# Mutating a helical minibinder against a (2Fe-2S) ferredoxin domain-containing protein

The target is a (2Fe-2S) ferredoxin domain-containing protein, and the chain shown may be just one domain of it.

Target sequence: MKPTVNVCDGCCCGRVNKSNLAVPKDELKTLWREHDLSKHVNLRVTSCLGPCSRANVTLVSTAEGRTWLGGIASEDHYQTLVDWAQGVAEQGVDYPLPESLLALKFTPV

The site is largely helical and rich in acidic side chains. One stretch supplies E27, L28, T30, L31, E34 and H35, with loop residues A22 and P24 nearby. Another supplies E75, Y78, Q79, V82, D83, Q86, E90 and Q91.

Starting binder sequence: QLMMVRMMAQMLHTAAMRMMVRRMANQMLRGVKFRRLHRERRRRERKKGDKEAERRDEREEREDEREERALRRVLAAAA

This is the structural model for those sequences.
Amino acid sequence: MKPTVNVCDGCCCGRVNKSNLAVPKDELKTLWREHDLSKHVNLRVTSCLGPCSRANVTLVSTAEGRTWLGGIASEDHYQTLVDWAQGVAEQGVDYPLPESLLALKFTPV
Amino acid sequence: QLMMVRMMAQMLHTAAMRMMVRRMANQMLRGVKFRRLHRERRRRERKKGDKEAERRDEREEREDEREERALRRVLAAAA
């Protein structure tokens, strides 16, 4: 199964007037394209993933399940998603999410 | 950042170390590209005359250029 990174850029996500970090979707799309990551990891930018109270939200789907990441408040976290996708491309679908992202894991209600 | 790159240049004795250094250098270069893209977007959206923001962007670009040059030298050495 091909992993997918679902980046929320809607509802409350990316809304600077609500003190949420602007979502760097163009940067993500550019780096995905430049490093040919789409062959190994899907990038989807969506308007709402549901758990808006945890903005900014990203959902990582793999064969092992879904990992919800919330409270994304630093561009470094989005940069780390690119690095994770590169690790999947180089080493395979079992390449783990790093601890810096797992610290943002939550269980939606 | 430049201290980390200098340390990487000293860790090229084995094939495993060279592979690790290449992966780290490429990760850091992706970070440089990410920051550059973000800075370009900020410039397009900026109001004219915000000299403090422009000075900050120029400083960041100089820092990134130095880091990029050092990383490319490390990659060449680790090849």
């Amino acid at each position: 199964m091909k992993p997918t990174v679902n980046v929320c850029d809607g509802c409350c996500c990316g809304r600077v007037n609500k003190s949420n970090l602007a979502v760097p979707k163009d940067e993500l799309k550019t780096l995905w394209r430049e490093h040919d990551l789409s062959k190994h990891v899907n990038l989807r930018v969506t308007s709402c993933l549901g758990p808006c109270s945890r903005a900014n939200v990203t959902l990582v789907s793999t064969a092992e399940g879904r990992t919800w990441l919330g409270g994304i408040a630093s561009e470094d976290h989005y940069q780390t998603l690119v690095d994770w996708a590169q690790g999947v491309a180089e080493q395979g679908v079992d390449y783990p999410l790093p601890e810096s992202l797992l610290a943002l894991k939550f269980t939606p209600v | 950042q430049l201290m980390m790159v200098r340390m990487m240049a000293q860790m090229l004795h084995t094939a495993a170390m060279r592979m690790m250094v290449r992966r780290m250098a490429n990760q850091m270069l992706r970070g440089v590209k990410f920051r550059r893209l973000h800075r370009e977007r900020r410039r397009r959206e900026r109001k004219k005359g915000d000299k403090e923001a422009e000075r900050r962007d120029e400083r960041e670009e100089r820092e990134d250029e130095r880091e990029e040059r050092a990383l490319r030298r490390v990659l060449a050495a680790a090849a």

The 79-residue binder meets this site with its second helix. Every mutation below is in the binder, and each variant is built on and compared with the incumbent, the best design so far. All structures and binding effects come from computation, not measurement.

## 1. F34→L and L37→Y

With F34→L and L37→Y, predicted binding comes out far weaker than for the starting design. Binder F34 normally lies against target P24, E27, L31, E75, Y78 and Q79, while binder L37 rests on target E27 and T30. The variant has no reliable placement, and either the lost ring or the added bulk could be responsible.

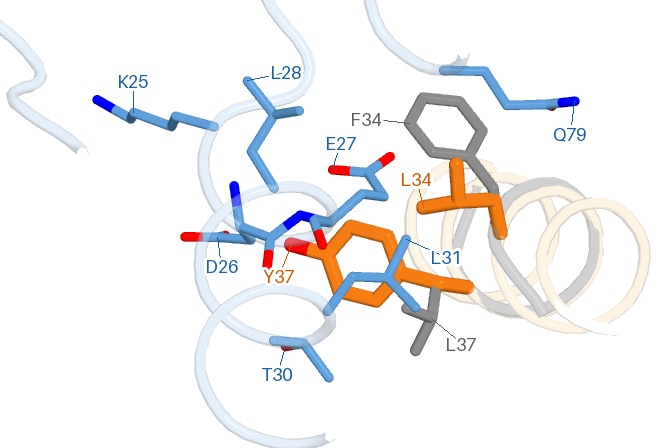
F34→L and L37→Y laid onto the earlier pose near target E27, T30, L31 and Q79, with old side chains gray, new ones orange and target residues blue. These views use one predicted model apiece and draw its polar contacts as dashes; the discussion ignores those that don't recur across predictions.

## 2. R30→I and H38→R

R30→I with H38→R leaves predicted affinity about unchanged. Isoleucine gives up the arginine's salt bridge to target D83, but keeps its packing on H35 and Q86 and adds V82. Binder R38 forms a salt bridge to target E75 where histidine made a hydrogen bond. Elsewhere, binder K33 gains target H35, binder L37 gains target L31, and binder Q27 leaves target D83. Gains and losses may cancel, and neither mutation is kept.

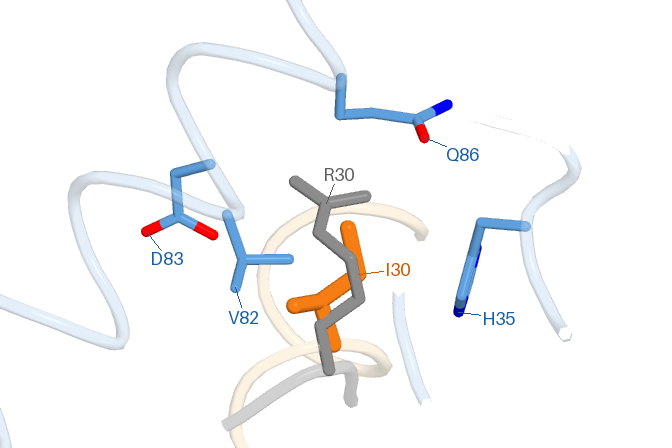
R30→I beside target H35, V82, D83 and Q86.

## 3. R30→E

Versus the incumbent, R30→E is predicted to bind far worse. Binder R30 pairs with target D83 and packs against H35 and Q86, whereas the glutamate variant cannot be placed with confidence. Putting a negative charge beside an aspartate probably turns attraction into repulsion.

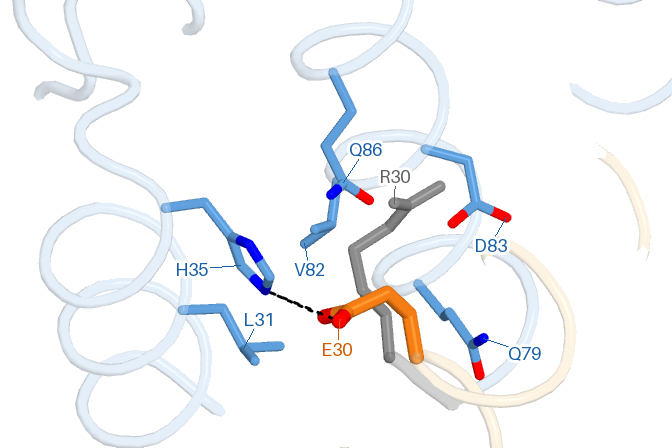
R30→E with target H35, D83 and Q86 among the surrounding residues.

## 4. F34→M

The computed verdict on F34→M is strongly destabilizing for binding. No dependable pose remains. Methionine is hydrophobic, but its flexible chain presumably cannot replace a flat, rigid ring that reaches both target P24 and L31 on one side of the site and Y78 and Q79 on the other.

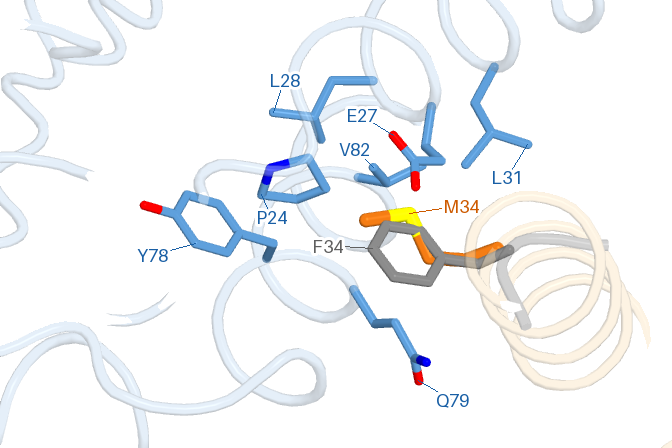
F34→M among target P24, E27, L31, Y78 and Q79.

## 5. R23→Y and G31→N

With R23→Y and G31→N, modelled binding is much weaker. In the incumbent, binder R23 leans on target Q91 and binder G31 only grazes target Q79. The variant's position is uncertain. Tyrosine removes a positive charge near an acidic surface, and asparagine adds a side chain where there may be little room, but the two effects cannot be separated.

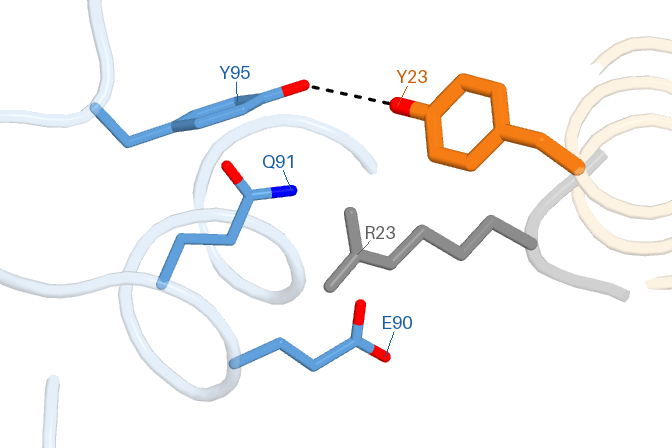
R23→Y near target E90, Q91 and Y95.

## 6. Q27→K

Q27→K improves predicted affinity, and this variant becomes the incumbent. Binder residue 27 packs against target D83 both before and after, so the contacts alone do not explain the gain. A positive charge near that aspartate plausibly helps, although the model shows no salt bridge between them.

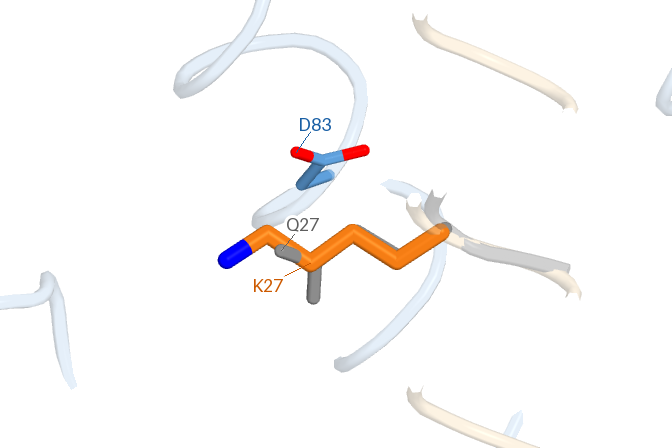
Q27→K next to target D83.

## 7. L37→N

Against the new incumbent, L37→N is expected to bind far worse. Binder L37 covers target E27 and T30, and with asparagine the model settles on no clear arrangement. Even polar residues expose carbon surfaces that leucine can pack against. Asparagine offers less nonpolar surface and is also a poorer helix former.

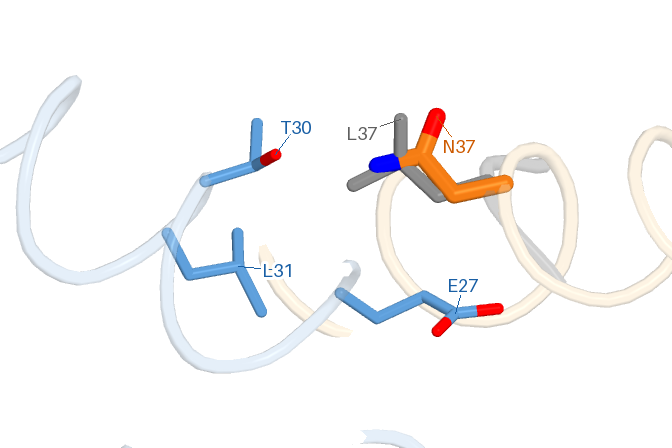
L37→N facing target E27, T30 and L31.

## 8. G31→P

G31→P is computed to be severely destabilizing for binding. The glycine makes only a glancing contact with target Q79, yet the proline variant has no trustworthy pose. Proline lacks the backbone NH needed for helical hydrogen bonding, so it may distort the helix between binder R30 and F34.

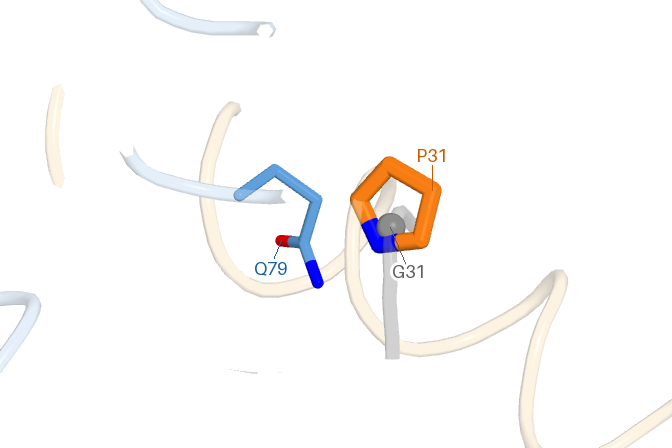
G31→P near target Q79.

## 9. F34→L and R41→S

With F34→L and R41→S, predicted binding falls far below the incumbent's. The pair removes both the aromatic ring at the center of the interface and the arginine that forms a salt bridge to target E27. No convincing complex emerges, and either loss might account for that.

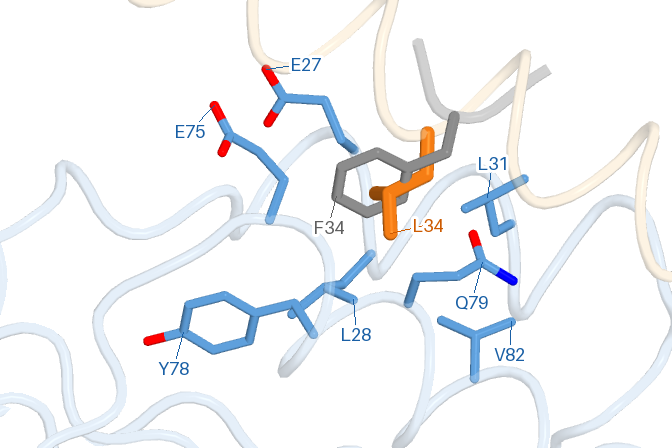
F34→L amid target E27, L31, E75, Y78 and Q79.

## 10. K27→Y and F34→L

K27→Y with F34→L sharply worsens predicted affinity. Tyrosine removes the positive charge beside target D83, leucine shrinks the central side chain, and the binder again lacks a reliable placement. Leucine at 34 is never tested alone, but its repeated showing and the methionine result together suggest that this position needs its ring.

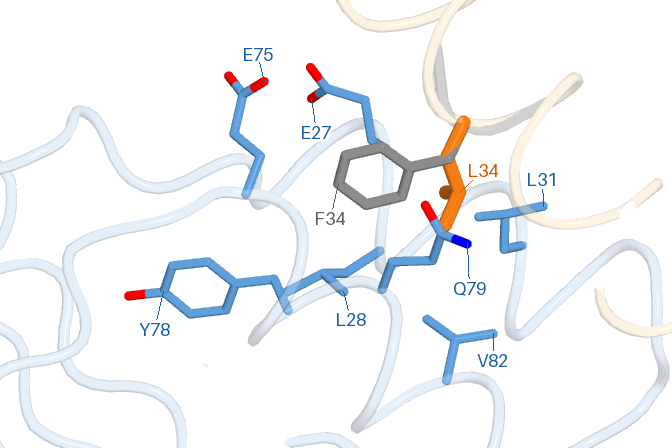
F34→L laid onto the earlier pose, with target L31, Y78, Q79 and V82 nearby.

## 11. R41→K

Versus the incumbent, R41→K is predicted to bind worse. Binder R41 forms a salt bridge with target E27, while the lysine pairs with target D26 instead. Keeping the charge is therefore not enough in this model. Arginine's longer reach and broad guanidinium group may suit the glutamate better.

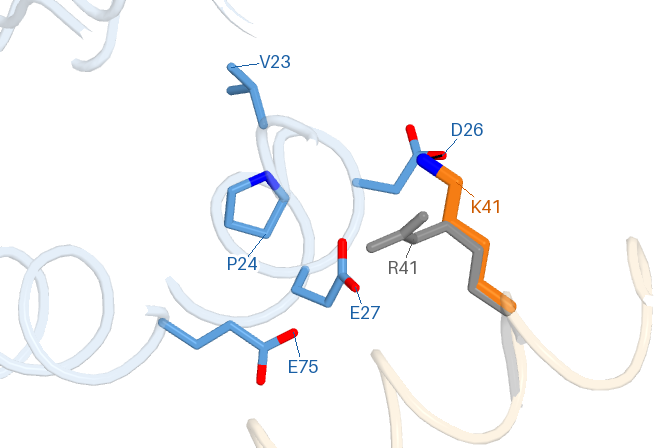
R41→K near target D26, E27 and E75.

## 12. R30→A

The modelled effect of R30→A is heavily destabilizing for binding. Alanine is too short for the arginine's contacts with target H35, D83 and Q86, and the pose becomes uncertain. Since isoleucine is tolerated here alongside H38→R, lost packing may matter as well as lost charge.

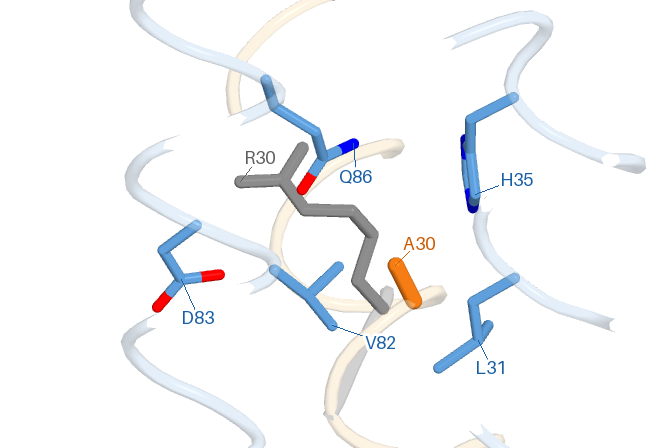
R30→A opposite target H35, V82, D83 and Q86.

## 13. L37→R

With L37→R, computed binding comes out much weaker. Leucine's packing on target E27 and T30 gives way to a complex that cannot be modelled confidently. Although target glutamates lie close by, this spot seems to favor a compact nonpolar group over a long, charged one.

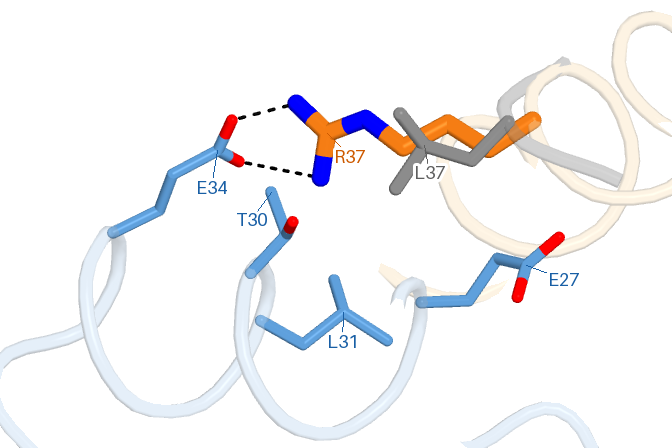
L37→R beside target E27, T30, L31 and E34.

## 14. L37→K

L37→K greatly reduces predicted affinity. As with arginine, no dependable pose replaces the leucine's fit against target E27 and T30. The shared result suggests that the site's overall acidity does not make positive charge useful at every binder position.

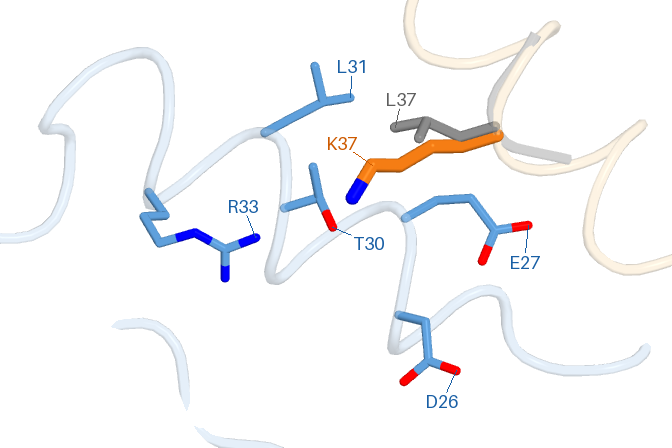
L37→K laid onto the earlier pose near target D26, E27, T30 and L31.

## 15. R30→H and K33→R

Relative to the incumbent, R30→H with K33→R is expected to bind far worse. Binder R30 ordinarily pairs with target D83, while binder K33 lies across target L31 and pairs with target E34. The variant has no well-defined placement. Histidine is shorter than arginine and mostly uncharged, and arginine at 33 has a bulkier tip than lysine, so either could disturb the fit.

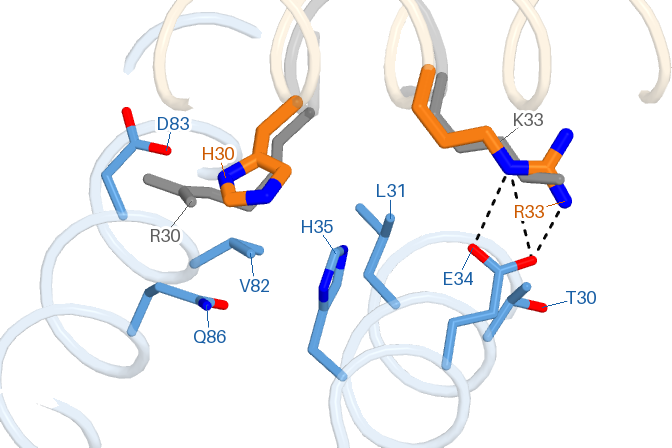
R30→H and K33→R near target L31, E34, H35, D83 and Q86.

## 16. R36→M and H38→S

R36→M with H38→S is computed to be strongly stabilizing for binding, and both mutations carry forward in a new incumbent. Binder residue 36 has no persistent target contact in either form. In the previous incumbent, binder H38 packs against and hydrogen bonds to both target E27 and E75. Serine keeps the packing on E27 and the hydrogen bond to E75, while binder R41 gains a salt bridge to E75.

The smaller side chain may give that arginine better access. Methionine could also help indirectly, for instance by easing repulsion within an arginine-rich helix, so the credit belongs to the pair.

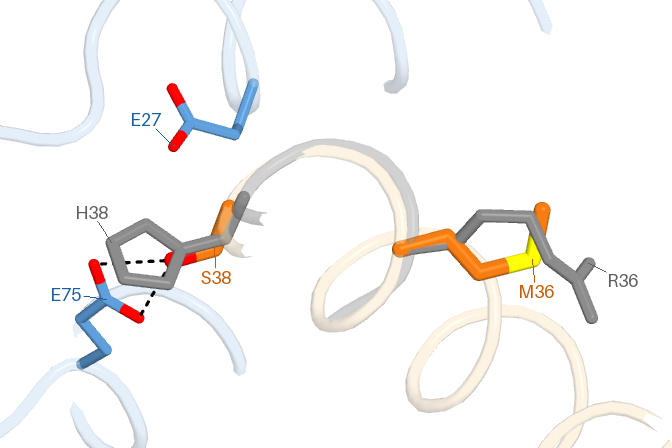
H38→S and R36→M, with target E27 and E75.

## 17. K33→G

With K33→G, predicted binding is far weaker than for the incumbent. Lysine packs on target L31 and forms a salt bridge with target E34, whereas glycine holds no lasting contact. Binder L37 picks up target L31, apparently without making up the loss. Glycine may also loosen the helix.

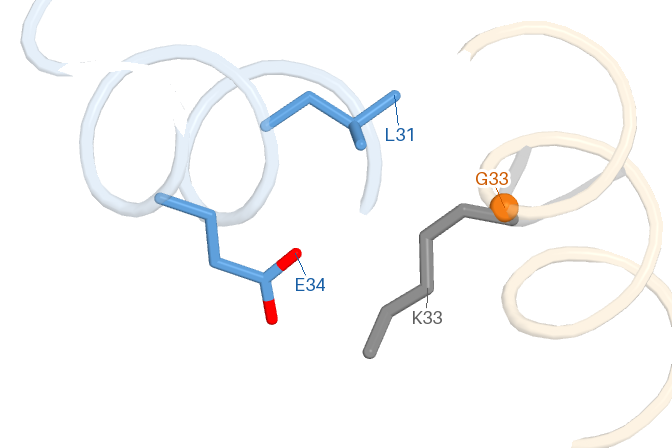
K33→G opposite target L31 and E34.

## 18. Q1→N and R6→M

Q1→N with R6→M maintains predicted affinity at about the same level, and the incumbent stays. Binder residue 1 lies in a loop and residue 6 in the first helix. Neither touches the target consistently before or after, which fits the neutral result.

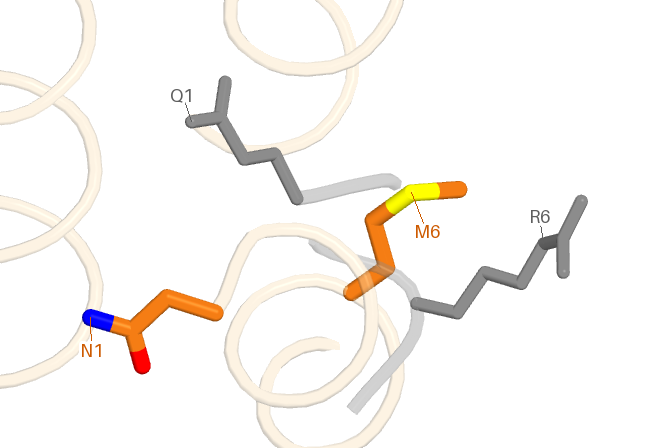
Q1→N and R6→M with the old binder laid onto the new pose, and no target residue close enough to draw.

## 19. L37→Y

Versus the incumbent, L37→Y is predicted to bind worse. Tyrosine retains leucine's packing on target E27 and T30, extends it to L31 and E34, and hydrogen bonds to E34. These added contacts do not explain the decline. The ring may fit awkwardly, or compete with binder K33 for the same target residues.

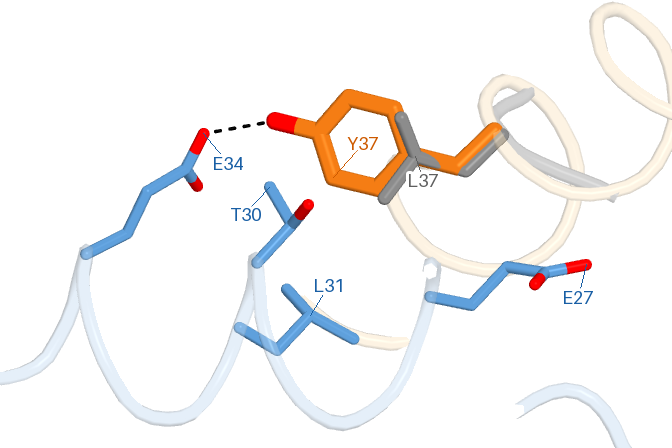
L37→Y against target E27, T30, L31 and E34.

## The resulting design

The best design is variant 16, which carries Q27→K, R36→M and H38→S. It is predicted to bind far better than the start, with a confidently modelled interface.

Final binder sequence: QLMMVRMMAQMLHTAAMRMMVRRMANKMLRGVKFRMLSRERRRRERKKGDKEAERRDEREEREDEREERALRRVLAAAA

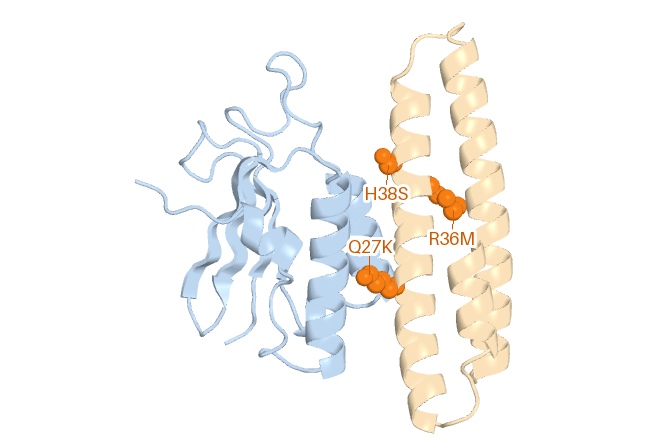
The whole final complex, with the target pale blue, the binder pale orange and the side chains that differ from the start as orange spheres.

## What this target wants from a binder

The predictions favor a helix with a nonpolar center flanked by positive charges. Phenylalanine at binder position 34 spans target P24, E27, L31, E75, Y78 and Q79, and leucine at 37 covers target E27 and T30.

Around that center, they favor binder K27 and R30 by target D83, binder K33 across target L31 to E34, and binder R41 reaching target E27 and E75. Position 30 seems to need bulk, with its charge dispensable in at least one combination. Serine at 38, hydrogen bonded to target E75, is favored together with methionine at 36. The final model also pairs binder R23 with target E90 and binder R42 with target E75, though neither is tested alone.

The predictions argue against methionine and probably leucine at binder position 34, polar, basic or bulky aromatic replacements at 37, glutamate or alanine at 30, proline at 31, glycine at 33 and lysine at 41. Neither a conserved charge nor extra contacts ensures better modelled binding here, so each side chain should match the shape as well as the chemistry of the patch it faces.